Designing a nanobody against a Staphylococcus carboxymuconolactone decarboxylase-like protein

The target is a carboxymuconolactone decarboxylase-like domain-containing protein from Staphylococcus: MKNLINNFPEIANTFFSMTNNIQKCSAYSEKQNELILIGIFASHGYERGLKTHVIRALNLGADKDEIYSSIVLGLPVVGIVNINSSLDIAKEIITENEKL

The starting nanobody, numbered sequentially rather than by an antibody scheme, is: QVQLQESGGGLVQSGGSLRLSCAASRNSSGVFAMGWYRQAPGNQRELVASITGGGTTYYVDSVKGRFTISRDIAENTVYLQMNSLNPEDTAVYYCKGRALDDDKIVDYWGKGTQVTVSS

Backbone model:
Amino acid sequence: MKNLINNFPEIANTFFSMTNNIQKCSAYSEKQNELILIGIFASHGYERGLKTHVIRALNLGADKDEIYSSIVLGLPVVGIVNINSSLDIAKEIITENEKL
Amino acid sequence: QVQLQESGGGLVQSGGSLRLSCAASRNSSGVFAMGWYRQAPGNQRELVASITGGGTTYYVDSVKGRFTISRDIAENTVYLQMNSLNPEDTAVYYCKGRALDDDKIVDYWGKGTQVTVSS
């Protein structure tokens, strides 16, 4: 997002406004929204977005079992490669959250 | 980049209280674990208290029951309530924050705030 923010601030602001409105309209809690997004990013192999949403979920009180479950649910659909990579990424962040 | 700013330090009499604050910069939504370290003259910097992204706390034994760490996620701010202070608590107190910055997990430190407890 840095390049979009720096070079196209109006487009970036519109994107953030859309994202915020989607969350406001959601039938799910903020924590549940983040857990769903973790599954989406993990299944697509979007590592940057995955890291962001794992951190947001942790800040909303999600535990490791909730985060891992969100990732693993994609396994039958997308196969092992993205799921294994995403579990490794989540484990690192969860470990660093507990080890200050 | 994340910037951490401490406030609330000062001079207090033994048995008194202080509340330290550490605000993370506005564009720091990637901050998750936060904590307080302290360094007395001639000593190494030591962990005093920490709080995870989900609110689980840790305290060094010497401050348990006297200090309370808390966090306001919306304001990106961590607090240290220090009660029943004694002269051994005299130190520079540093805020530490763990954050995702440019796709990497990075630790940030504040500049420190002086706490002096007089007899």

All structures and binding effects here are computed estimates, and none has been tested by experiment.

In the binder's CDR1, F32 rests against target I55, I93, E96 and N97. What does F32I do? Predicted affinity is much lower, and the candidate cannot be placed reliably on the target. Isoleucine is also hydrophobic, but it probably lacks the reach and flat face that let the ring span these helical residues.

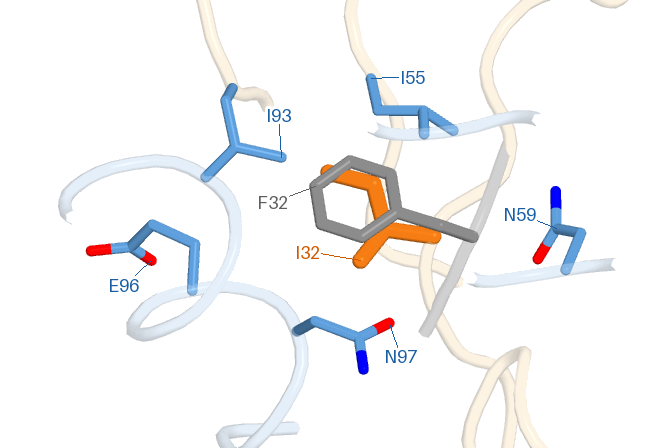
F32I near target I55, N59, I93, E96 and N97, with the old side chain gray, the new one orange and target residues blue. In every panel, a dashed line is a polar contact in that particular model; the discussion ignores those that don't recur across predictions.

Binder S50 in CDR2 touches target L100. R98 in CDR3 contacts target E96 and L100, forms a salt bridge with E96 and hydrogen-bonds to the E96 and K99 backbone. How does S50V/R98N fare? Predicted binding is greatly reduced, with no dependable bound structure. Short, neutral asparagine cannot make the salt bridge, a plausible cause, though valine may contribute.

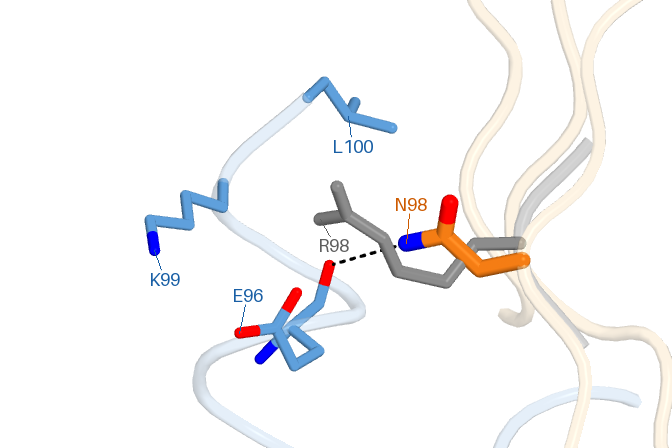
R98N with target E96, K99 and L100.

Also in CDR3, D103 lies against target R48 and K51, holding K51 by a salt bridge and a backbone hydrogen bond, while I105 meets target E92, I93 and E96. What follows from D103W/I105W? The candidate is a far poorer predicted binder, and its position is uncertain. Either bulky ring could keep the loop from settling against the helices.

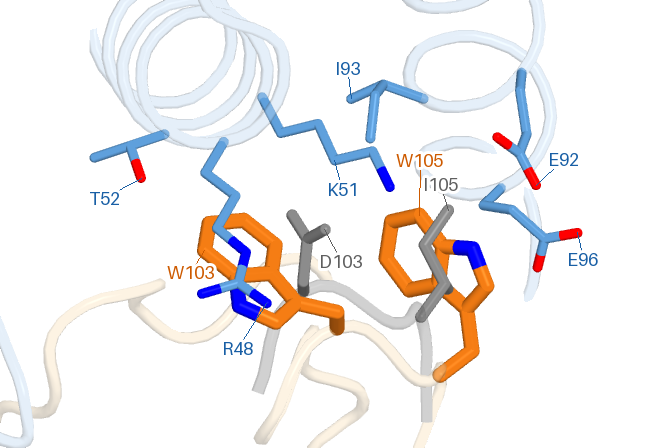
D103W/I105W with target R48, K51, E92, I93 and E96.

Binder R98 and I105 both touch target E96, the arginine through its salt bridge. What is the effect of R98W/I105S? Predicted affinity falls steeply, and no trustworthy complex emerges. The pair removes a positive charge and shrinks a nonpolar side chain, and either loss could be responsible.

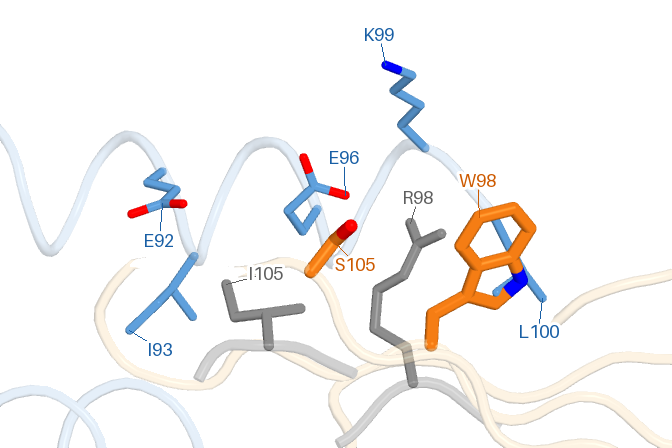
R98W/I105S overlaid on the parent's pose, with target E92, I93, E96, K99 and L100.

Binder M34 in CDR1 only grazes target L100, which S50 contacts more fully. How does M34F/S50T compare? Predicted binding is sharply reduced. Both new residues meet that leucine much as before, but binder F32 loses target I93 and binder A33 loses target N97. Position 34 usually faces a nanobody's core, so a ring there may displace CDR1, although the threonine could also matter.

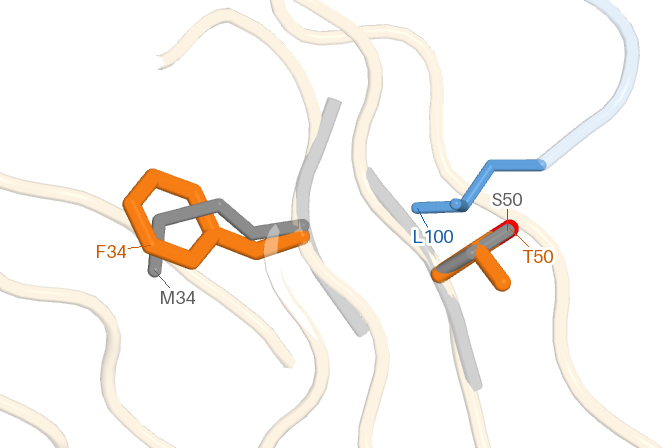
M34F/S50T with target L100.

Binder G35 in CDR1 skims target L100, and the backbone of G53 in CDR2 hydrogen-bonds to target N97. What happens with G35K/G53A? Predicted affinity is higher, and this candidate becomes the parent sequence. K35 lies along target L100 and hydrogen-bonds to the backbone of K99 and L100, while A53 keeps the N97 bond and adds contact with target L58 and N59.

Binder S28 also gains a backbone hydrogen bond to target R56, and S29 meets target T52 and I55. These gains seem to outweigh the loss of binder F32's contact with target I93, S50's with L100 and G54's backbone bond to L58. Lysine plausibly suits the exposed oxygens at the end of the target chain, but neither change can be credited alone.

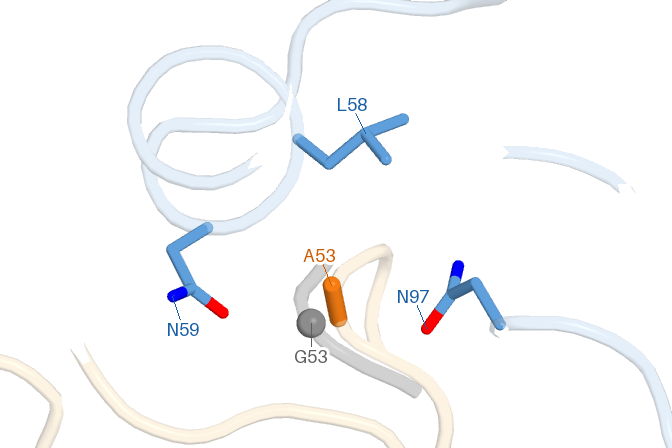
G53A with target L58, N59 and N97.

Binder G30 in CDR1 brushes target I55 and N59, and binder T52 in CDR2 sits against target N97. What does G30A/T52D bring? Predicted affinity is far lower. A30 still brushes I55 and D52 still touches N97, but the target contacts of S28 and S29 disappear. CDR1 may need glycine's flexibility, or the aspartate may be unwelcome near the target's acidic E98.

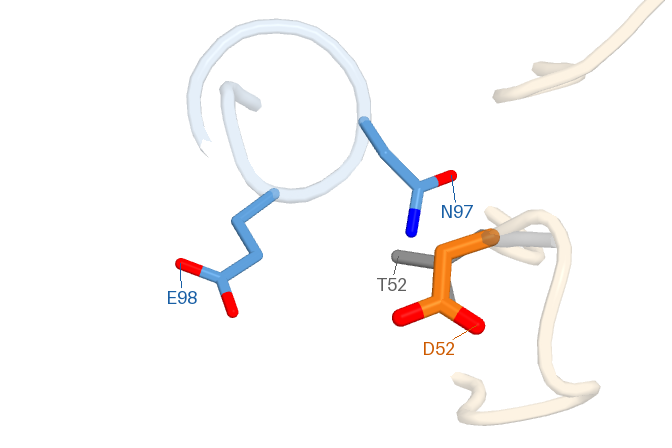
T52D with target N97 and E98.

Binder S29 leans on target T52 and I55, and I105 now contacts target I93 and E96. How does S29G/I105V turn out? Predicted binding is essentially unchanged, and the parent sequence stays. G29 makes only glancing contacts, and V105 keeps E96 but no longer reaches I93. The trimmed contacts appear dispensable, at least in this combination.

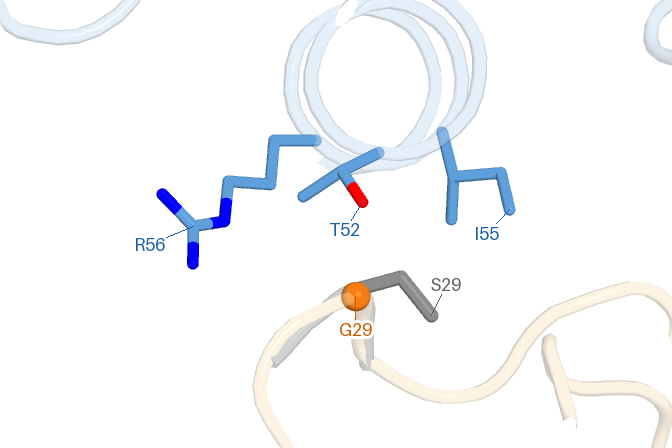
S29G with target T52, I55 and R56.

Binder A53 fits against target L58 and N59 and bonds to N97 through its backbone, while R98 pairs with target E96. What comes of A53V/R98Y? This is a much poorer predicted binder, with no reliable placement. Branched valine may crowd a space that accepts glycine or alanine, and tyrosine gives up the salt bridge.

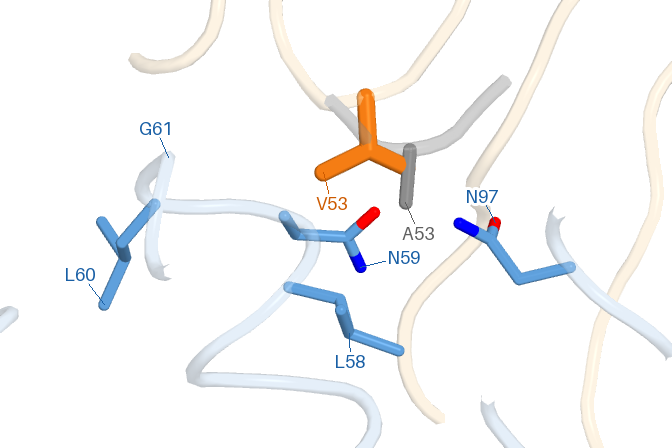
A53V with target L58, N59, L60, G61 and N97.

In the parent sequence, R98 touches target E96, forms a salt bridge with it and hydrogen-bonds to its backbone. What does R98K do? Predicted binding is improved, making this the new parent sequence. K98 keeps the contact and salt bridge but drops the backbone bond, so the contacts do not explain the gain. Taken with the neutral replacements, each tried alongside another change, the result suggests that positive charge matters more here than arginine's shape.

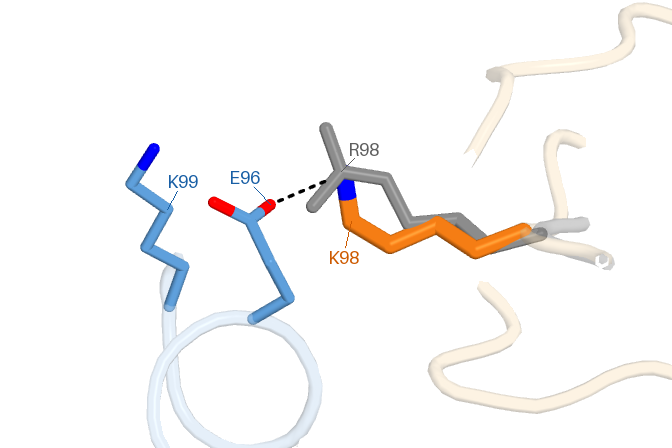
R98K with target E96 and K99.

Binder G54 in CDR2 is in faint contact with target L58 and N97, and D103 now makes only a backbone hydrogen bond to target K51. How does G54N/D103A fare? It is a better predicted binder and takes over as the parent sequence. N54 nestles against target L58 and G61, makes a backbone-to-backbone bond with L58, and hydrogen-bonds to N97 and the A62 backbone. A103 keeps the K51 bond and touches target R48, while binder I105 regains target E92. A compact amide that both donates and accepts hydrogen bonds probably suits this helix end, though the alanine may share the credit.

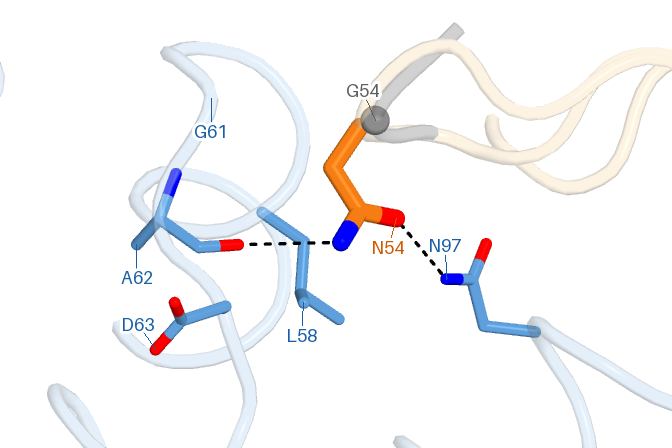
G54N with target L58, G61, A62, D63 and N97.

Binder N54 hydrogen-bonds to target L58, A62 and N97, and D102 in CDR3 forms a salt bridge with target R48. What is the result of N54I/D102N? Predicted binding is strongly reduced. I54 still touches L58 and G61 but makes none of those bonds, and N102 hardly reaches R48. Binder F32 recovers target I93, apparently too little to offset the polar interactions lost at both sites.

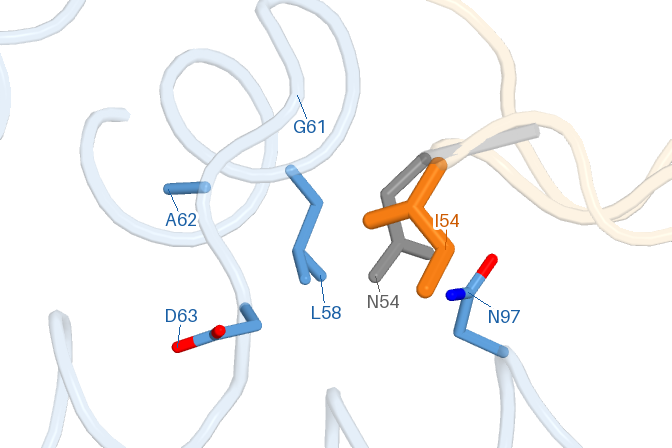
N54I with target L58, G61, A62, D63 and N97.

In CDR1, S29 touches target T52 and I55, and A33 touches target N97. What happens with S29G/A33V? Predicted affinity is lower. G29 retains only light contacts, V33 stays against N97, and binder F32 gains target I93. Since S29G was tolerated earlier, the larger valine is the likelier cause, but both the parent and the accompanying change were different then.

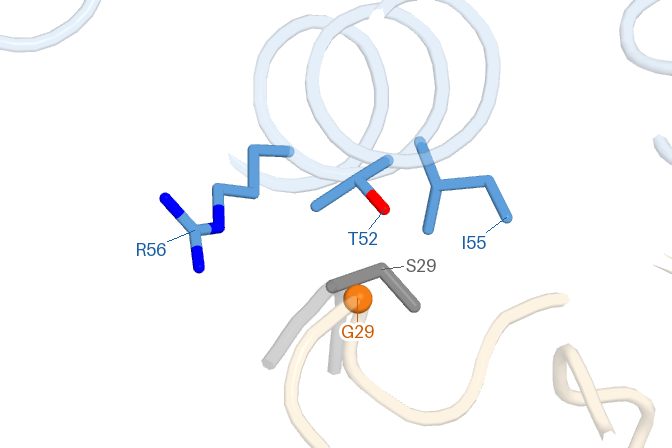
S29G with target T52, I55 and R56.

Binder K35 holds the backbone of target K99 and L100, and N54 bonds to target L58, A62 and N97. Where does K35G/N54K lead? The candidate is a far poorer predicted binder. Both positions lose their hydrogen bonds and keep only marginal contacts, with K54 forming no salt bridge to nearby target D63. Binder Y37, S50 and K96 engage target L100 as binder Y58 leaves it, an arrangement that seemingly cannot replace the lost bonds.

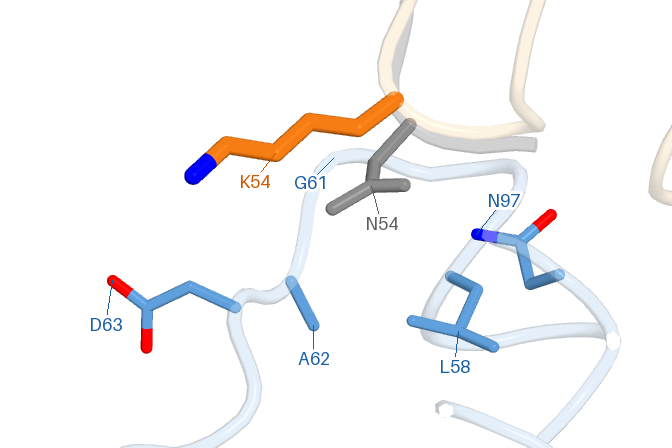
N54K with target L58, G61, A62, D63 and N97.

The binder's own L100, in CDR3, lies against target K51, T52 and I55, while N54 links target L58, A62 and N97. How does N54R/L100I compare? Predicted affinity is much lower. R54 touches target L58, A62 and D63 and hydrogen-bonds to the G61 and A62 backbone, but loses the bonds to L58 and N97. Binder I100 no longer meets target T52. Fresh hydrogen bonds may be no substitute for asparagine's particular fit, although the reshaped CDR3 contact could also be costly.

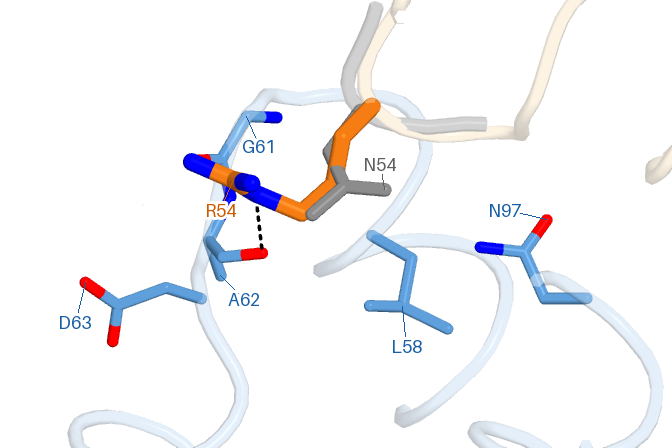
N54R with target L58, G61, A62, D63 and N97.

Binder D102 pairs with target R48, and I105 contacts target E92, I93 and E96. What does D102E/I105K do? Predicted binding is greatly reduced, and the bound arrangement is too uncertain to interpret. Although the charges look complementary, glutamate may be too long for the R48 pairing, or lysine may sit badly against nonpolar I93.

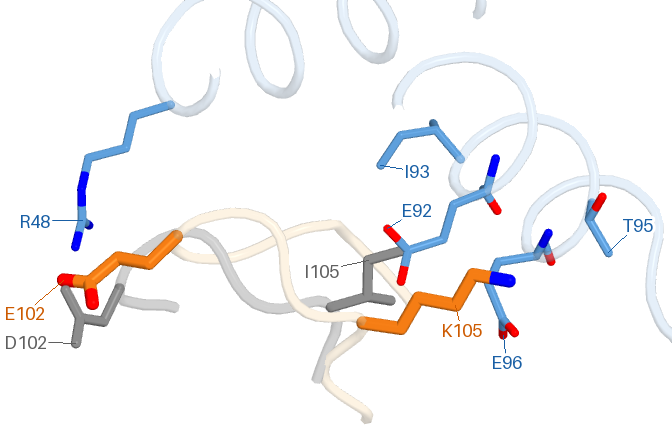
D102E/I105K overlaid on the parent's pose, with target R48, E92, I93, T95 and E96.

Binder N54 touches target L58 and G61 and hydrogen-bonds to L58, A62 and N97. What is the effect of N54Y? Predicted affinity drops sharply. Y54 keeps contact with L58 and G61 and bonds to target E98, and binder F32 regains target I93, but asparagine's hydrogen bonds are gone. As the only change, it points directly to position 54, where the small amide appears to fit as the larger side chains do not.

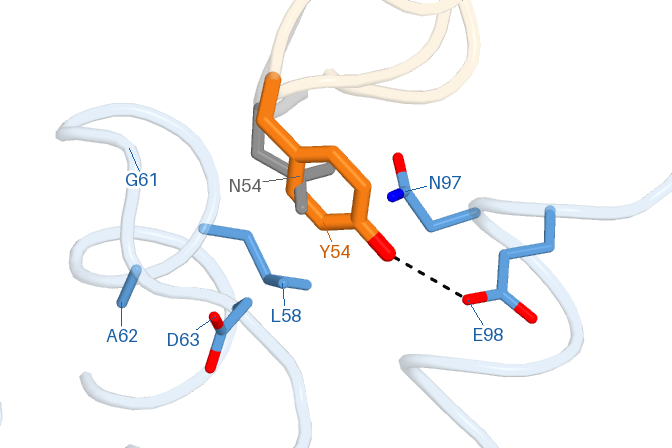
N54Y with target L58, G61, A62, N97 and E98.

Binder Y58 in CDR2 rests against target L100, and I105 against target E92, I93 and E96. How does Y58N/I105G turn out? It is a much poorer predicted binder, lacking a dependable modeled complex. Each change strips away nonpolar surface, and glycine may also loosen CDR3, so the cause cannot be assigned to one.

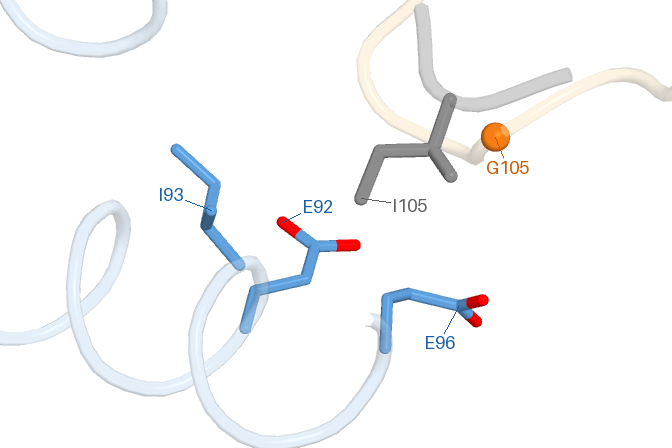
I105G with target E92, I93 and E96.

The best design carries G35K/G53A/G54N/R98K/D103A. It is a far better predicted binder than the starting nanobody, and its interface is modeled with confidence. Its sequence is: QVQLQESGGGLVQSGGSLRLSCAASRNSSGVFAMKWYRQAPGNQRELVASITANGTTYYVDSVKGRFTISRDIAENTVYLQMNSLNPEDTAVYYCKGKALDDAKIVDYWGKGTQVTVSS

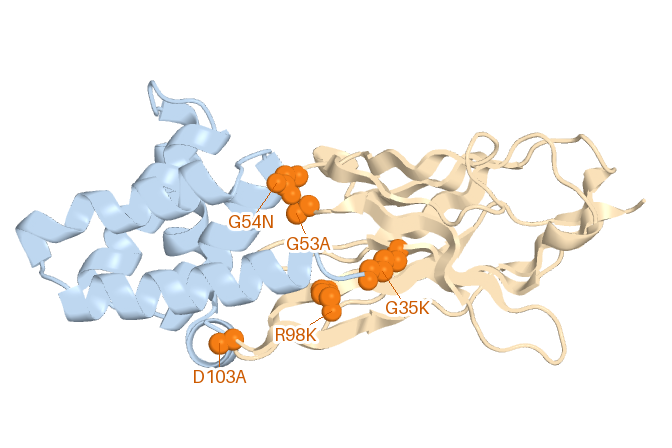
The final complex, with the target pale blue, the binder pale orange and side chains that differ from the start as orange spheres.

The predictions favor a binder that covers the target's helices with fitted nonpolar groups and holds its loop and chain end with hydrogen bonds. The firmest evidence, from single changes, supports an aromatic F32 against target I55, E96 and N97, a compact polar N54 bridging target L58, A62 and N97, and a positive residue at binder 98 facing target E96, with lysine preferred to arginine.

Evidence from paired changes favors binder K35 and Y58 at the target's terminal L100, alanine at binder 33 and 53 near target N97, and binder D102 opposite target R48, with a small A103 beside it. It also favors leucine at binder 100 against target K51, T52 and I55, and a medium aliphatic side chain, isoleucine or valine, at binder 105.

The predictions argue against replacing the ring at binder 32 with isoleucine and against large side chains at 54. More tentatively, they discourage losing the charge at 98 or 102, putting valine at 33 or 53, and making 105 bulky, polar or glycine.